# Shaping a minibinder against an ester cyclase

The target is an ester cyclase from Anaerolineae bacteria, or possibly one domain of it. Its binding site combines a hydrophobic helical surface with several loops.

Target sequence: MSIESNKAVVRRFREALAAGDVDEAFAVFAPDAVIHMGSAPEPLGMEGFKQMGQLLLSAFSGSSSTVEAMIAEGDLVVSRITFRGTHTGDLMGIPPTGKSVAMSEIIIDRVVEGQIVESWRLFDQMAMMQQLGLIPTPDRAG

Starting binder, 84 residues: SEEEEEDDGDLSEEEREERRRLAQALLAMIRFKLMRNALARADKHPDAEAERKKVEEKYRDPRALARYVREHLTDEEIEALLQQ

Folding the sequences together gives this model.
Amino acid sequence: MSIESNKAVVRRFREALAAGDVDEAFAVFAPDAVIHMGSAPEPLGMEGFKQMGQLLLSAFSGSSSTVEAMIAEGDLVVSRITFRGTHTGDLMGIPPTGKSVAMSEIIIDRVVEGQIVESWRLFDQMAMMQQLGLIPTPDRAG
Amino acid sequence: SEEEEEDDGDLSEEEREERRRLAQALLAMIRFKLMRNALARADKHPDAEAERKKVEEKYRDPRALARYVREHLTDEEIEALLQQ
């Protein structure tokens, strides 16, 4: 409805997740919400999204997200966040490195009647791999 | 014992470790994208919970994944996955 009401919906998701209230966090999404991750050819539904999120969260200890910026127009809310955590669990076959990450994520959420019905999410996966020490940080010696 | 890499003879220990870490990261990214895409299809399936469990089991073992990628995916398919 209003852009401030739509921002509040997205903040409620972030606050519930920060409090460890995962069920409350996902309750902000419509049951039939569609989640676009990067340039994937098909969006996830809510259960696939939860499963991918659990895989990420299980790989990191002390994870948190900071909202760096949030803007809204119409039914869209754009958030720039920083995800932080320490890599202490298996990450898609990468054994724990013990390294900490601070990764940017850009999220566009479409909010209808107080629920997120569609989300477009872009996560800086390359920076994560570099911070884990698995991919070299660019060296501009020339 | 060391013929897993034929251009490996002049590499320092640090360079060999870097190549192993890079290969590990690439395989992890490929697994992530394959799993994400399979879960998207599973979410549309009438037996979605069972299909998601099959996806989780299929992509559990990184060594089996490395072998699958070598044996069944073209370079073009791998590049397309990594650009998603």

The binder lays its second helix across the site, running from the target's G133–P136 loop, past M92 and M52, to the S39–G45 loop. Each mutant is compared with the parent sequence, meaning the best design so far. All structures and binding effects here are computed, not measured, and could be mistaken.

## 1. E18->W

The E18->W mutant is predicted to bind about as well as the parent sequence. The binder's E18 touches only the target's P136, while tryptophan spreads across G133 through P136. However, the binder's R21 and L22 lose their hydrogen bonds to that loop's backbone, which may cancel the gain.

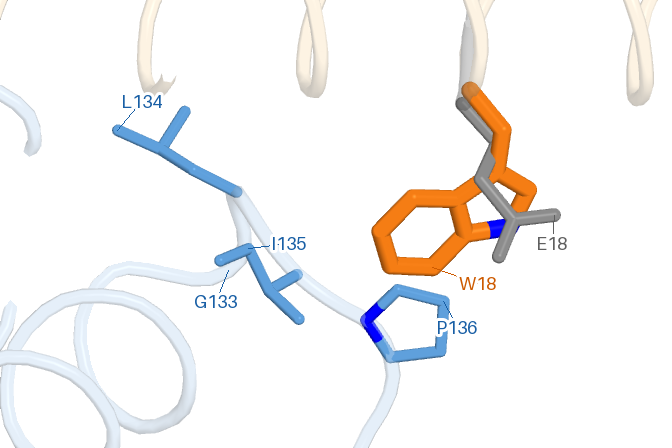
E18->W beside target G133 to P136, with the old side chain gray, the new one orange and target residues blue. Each close-up shows one of several predicted models, with close polar atoms joined by dashes; the description keeps to bonds found in a majority of the models.

## 2. F32->M

With F32->M, the modelled hold on the target is neither tighter nor looser. Phenylalanine rests against the target's M52 and M92, and methionine keeps only M92. A flexible hydrophobic side chain seems an adequate substitute for the ring.

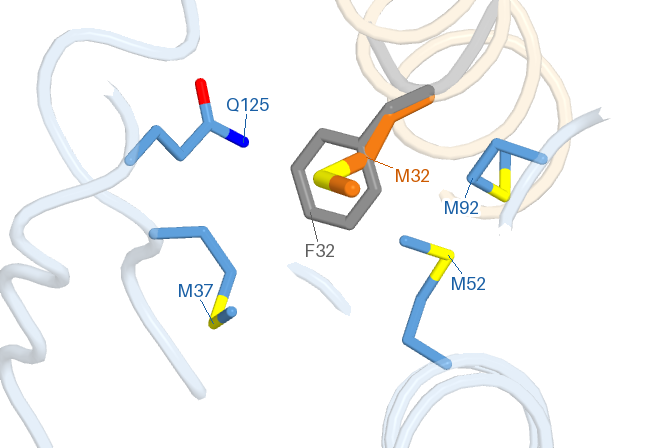
F32->M with target M37, M52, M92 and Q125.

## 3. R31->N and A40->K

Together, R31->N and A40->K likely make a far looser binder, and no reliable bound structure emerges. In the parent sequence, R31 hydrogen-bonds to the backbone of target M92, and A40 sits against target E42 and L44. Asparagine may be too short or lysine too bulky, but this mutant cannot separate the two.

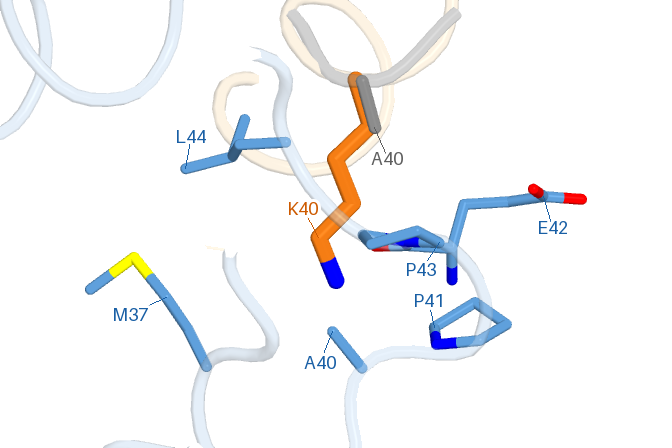
A40->K near target M37 and A40 to L44, with the mutant laid onto the earlier pose.

## 4. R21->I

According to the model, R21->I sharply weakens binding, leaving the binder's placement uncertain. Arginine lies along the target's L134 and donates a hydrogen bond to the G133 backbone. Isoleucine has neither the reach nor the donor, which may explain the loss.

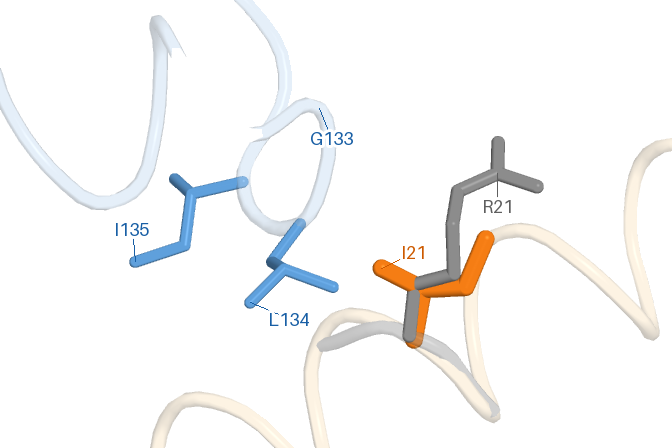
R21->I near target G133, L134 and I135, with the mutant laid onto the earlier pose.

## 5. E18->P and A25->Y

The mutant carrying E18->P and A25->Y is expected to bind less tightly. Proline gives up the contact with target P136, and tyrosine keeps alanine's contacts with M129 and I135 but loses L134. The binder's L22 and Q24 also lose their grip. Proline could distort the helix, or tyrosine could prop it away from the target.

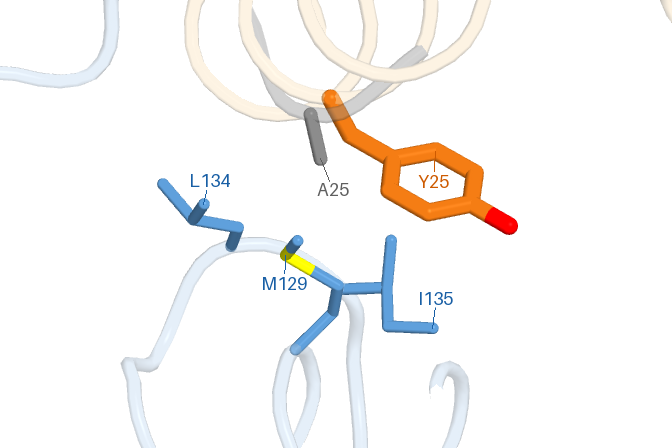
A25->Y with target M129, L134 and I135.

## 6. N37->Q

For N37->Q, the computed effect on binding is negative. Asparagine rests on the target's P41, whereas the longer glutamine only grazes E42. The binder's Q84 picks up target A40, but its own A40 loses L44. The shorter amide appears to fit this loop better.

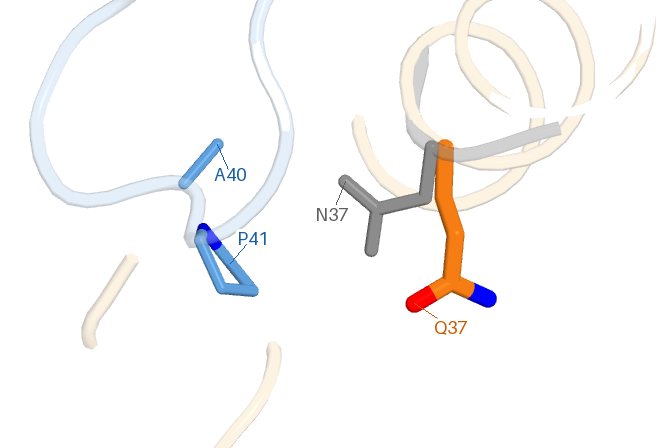
N37->Q beside target A40 and P41.

## 7. R31->E

Against the parent sequence, R31->E is predicted to bind far worse. Arginine lies against target M92 and hydrogen-bonds to its backbone, while glutamate hardly reaches it. The binder's A28 also loses M92, and its A40 loses L44. A negative charge is probably unwelcome near this loop's carbonyl oxygens and the target's acidic D90.

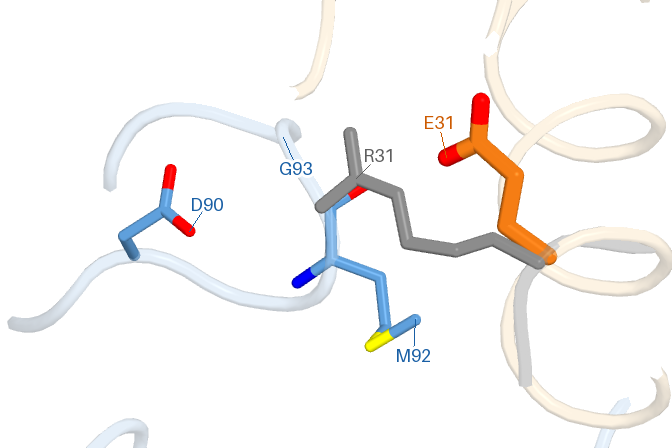
R31->E with target D90, M92 and G93.

## 8. A40->F

The change A40->F leaves the predicted hold far looser, with no dependable binding pose. Alanine's methyl group tucks against the target's E42 and L44, where a ring probably has no room. Crowding could also explain the lysine in mutant 3, although R31 changed there too.

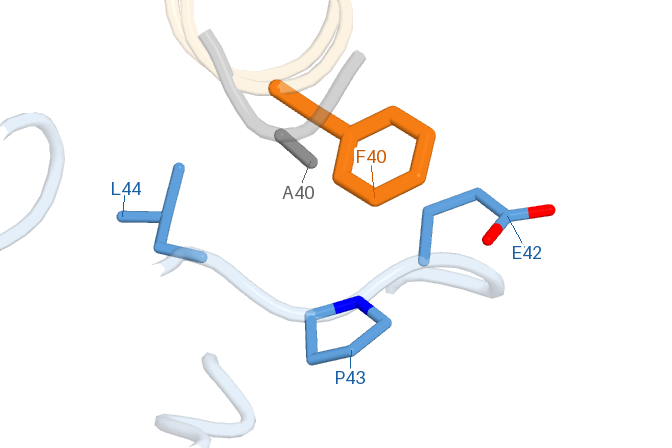
A40->F beside target E42, P43 and L44.

## 9. A28->S

A28->S likely makes the binder neither tighter nor looser. Serine keeps alanine's contacts with target M92 and I94 and adds hydrogen bonds to the backbone of L91 and M92, while the binder's E18 loses P136. The new bonds may only repay the cost of taking a hydroxyl out of water.

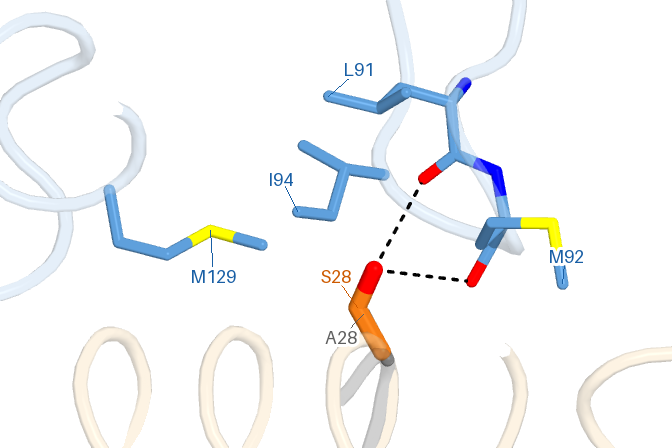
A28->S among target L91, M92, I94 and M129.

## 10. D43->G and Q84->L

The model suggests that D43->G with Q84->L greatly diminishes binding. Glycine removes aspartate's hydrogen bonds to the backbone of target G45 and G48, and may loosen the helix. At the binder's tail, leucine still hydrogen-bonds to S39 but trades P41 for L122. The binder's L22, Q24 and A28 lose contacts too, so the damage is widespread and neither change can be singled out.

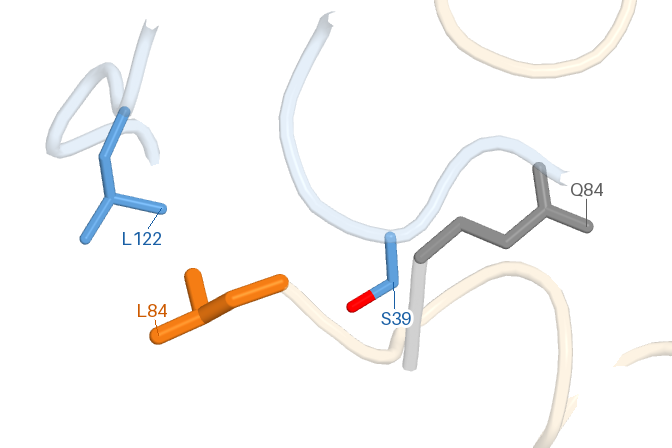
Q84->L with target S39 and L122, with the old binder laid onto the new pose.

## 11. E56->M

The E56->M mutant is predicted to bind more tightly, and it becomes the parent sequence. Position 56 lies on the binder's third helix, where glutamate only brushes the target's Q51. Methionine settles against both Q51 and L55, plausibly extending the hydrophobic interface without burying a charge.

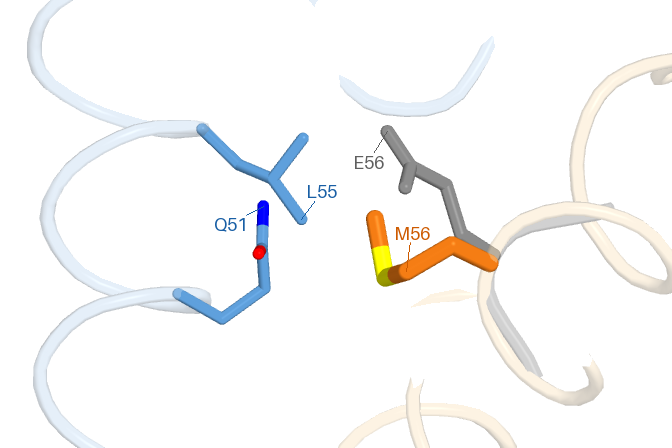
E56->M against target Q51 and L55.

## 12. M35->I and K44->R

The computed outcome of M35->I plus K44->R is positive, and both changes join E56->M in the parent sequence. In the E56->M design, M35 only skims target L55 and M92, and K44 has little contact with E42. Now isoleucine sits firmly on L55 and arginine forms a salt bridge with E42. Either could supply the gain, which comes even though the binder's R31 loses its hydrogen bond to M92.

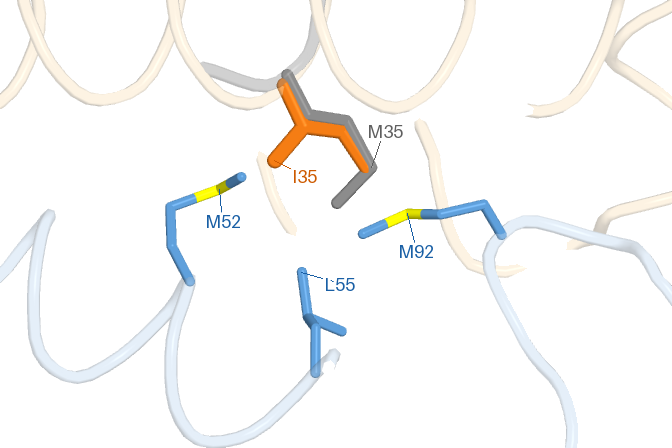
M35->I with target M52, L55 and M92.

## 13. L39->A

Set beside the new parent sequence, L39->A is predicted to bind worse. Leucine covers the target's G48 and M52, while alanine makes only glancing contacts. The binder's I35 loses L55, its R36 loses a hydrogen bond to M37, and its R52 shifts from E47 to Q51. Leucine's bulk seems to fill space and steady its neighbours.

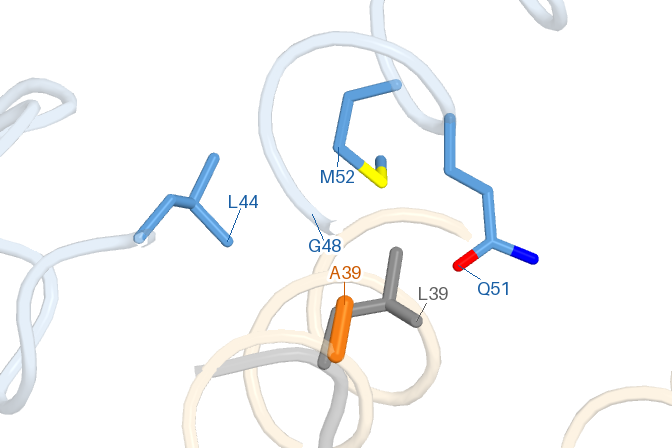
L39->A with target L44, G48, Q51 and M52.

## 14. A28->K

With A28->K, the modelled grip is much looser. Lysine keeps target I94 but leaves M92 for M129 and L134. The binder's R21, L22 and A25 each lose a contact, despite gains for M29, R31 and F32. Since serine is tolerated here, a long, charged side chain probably disturbs how the helix sits in this hydrophobic spot.

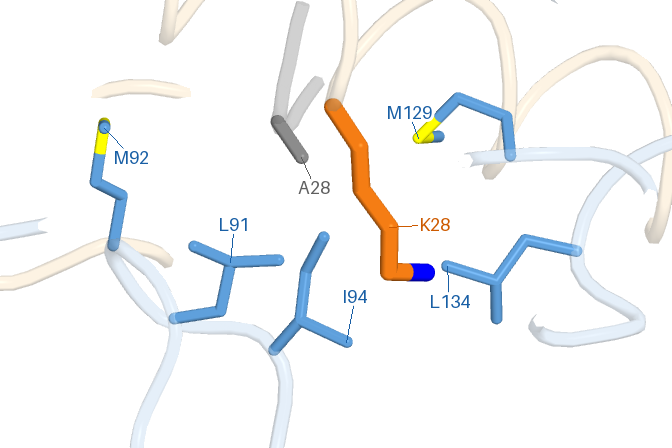
A28->K among target L91, M92, I94, M129 and L134.

## 15. D75->P

D75->P likely leaves binding where it is. The position is on the binder's fifth helix, and neither residue makes a lasting contact with the target. Proline can disrupt helices, but any such effect here does not seem to reach the interface.

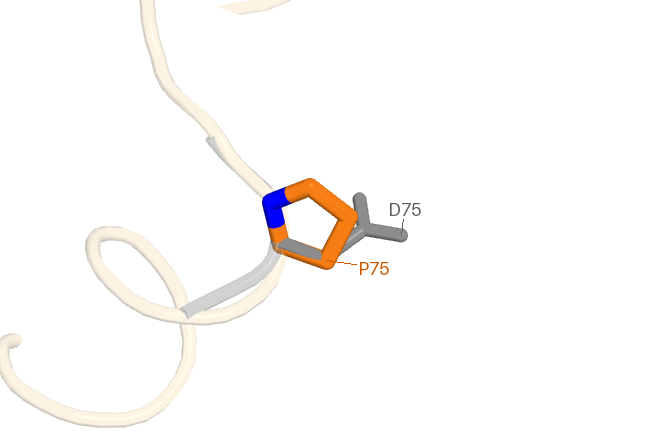
D75->P, with no target residue close enough to draw.

## 16. Q24->R and M56->E

In the model, Q24->R with M56->E weakens binding. At position 24, glutamine and arginine both merely brush the target around I94. Restoring glutamate at 56 gives up the packing on Q51 and L55, and the binder's L39 loses G48. Given mutant 11, losing the methionine is the likelier cause.

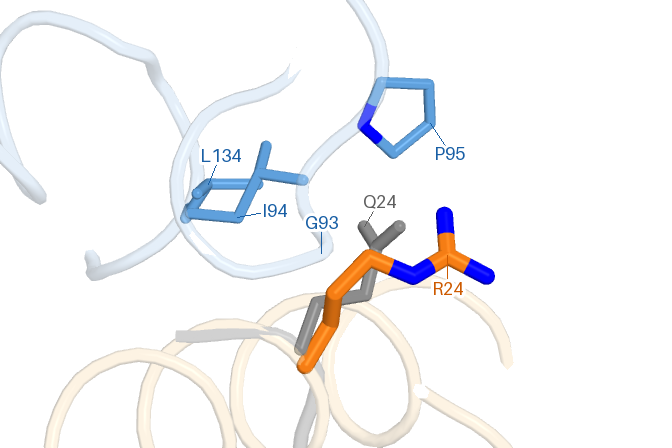
Q24->R near target G93, I94, P95 and L134.

## 17. Q24->R and D43->E

The mutant with Q24->R and D43->E is expected to bind about as tightly as the parent sequence. Arginine again stays peripheral, supporting the idea that M56->E drives the previous loss. Glutamate still touches target G45 but drops aspartate's hydrogen bonds to G45 and G48, and the binder's A40 loses L44. The contacts do not explain why this costs so little.

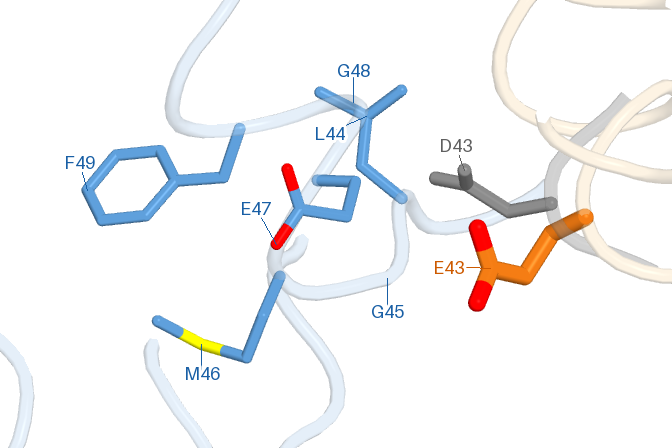
D43->E beside target L44 to F49.

## 18. E17->A

For E17->A, the computed effect on binding is flat. Although position 17 belongs to the main binding helix, neither side chain engages the target steadily, so there is little to gain or lose.

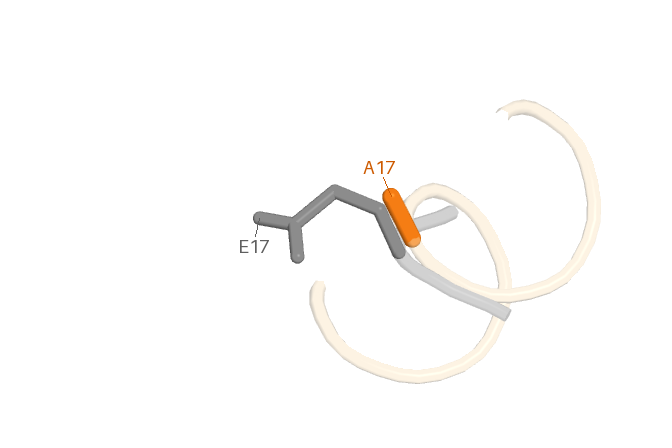
E17->A, with no target residue near enough to show.

## 19. R21->E and Q84->I

The combination of R21->E and Q84->I is predicted to bind far worse. Glutamate still touches target L134 but cannot donate arginine's hydrogen bond to G133. Isoleucine retains a hydrogen bond to S39 through its backbone but loses P41. New contacts from the binder's R31 and F32 do not compensate. Mutant 4 makes R21 a strong suspect, though Q84 may contribute.

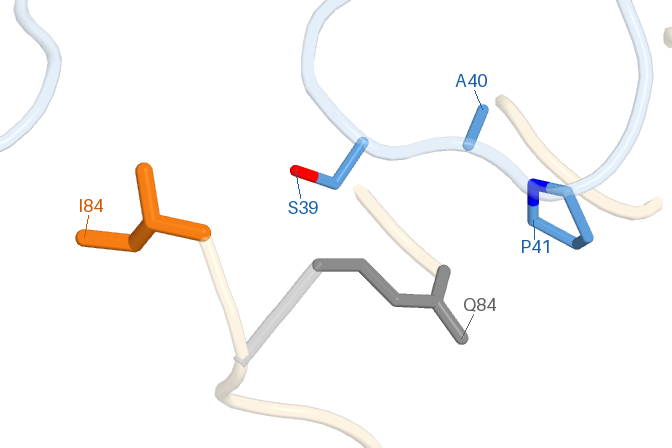
Q84->I with target S39, A40 and P41.

## What this target wants

The best design is mutant 12, which carries M35->I, K44->R and E56->M. It is predicted to bind better than the starting design, with a confidently modelled interface.

Final sequence: SEEEEEDDGDLSEEEREERRRLAQALLAMIRFKLIRNALARADRHPDAEAERKKVMEKYRDPRALARYVREHLTDEEIEALLQQ

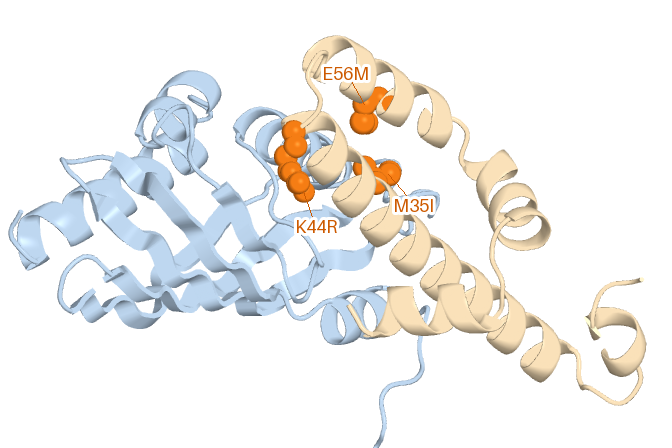
The final complex, with the target pale blue, the binder pale orange and the side chains that differ from the start as orange spheres.

The predictions favor a binder helix with a hydrophobic middle and polar anchors toward its ends. Against the target's G48–L55 surface, they favor leucine at binder position 39 and methionine at 56, with phenylalanine or methionine at 32 reaching M92. Isoleucine at 35 on L55 and arginine at 44 beside E42 are favored as a pair.

Where the helix runs close to the target, small side chains do best: alanine or serine at 28, alanine at 40, and probably alanine at 25. Arginine is preferred at 21, by the G133 backbone, and at 31, along M92, though neither hydrogen bond is indispensable in every mutant. Asparagine suits 37, against P41. Position 43 appears to accept either acidic residue, and glutamine remains the cautious choice at 84. Positions 17, 24 and 75 look more forgiving.

The predictions argue against bulk at 28 or 40, a negative charge at 31 or 56, trimming L39, and replacing R21. Extra contacts alone are no guarantee of better predicted binding, especially when they displace those a neighbour already makes.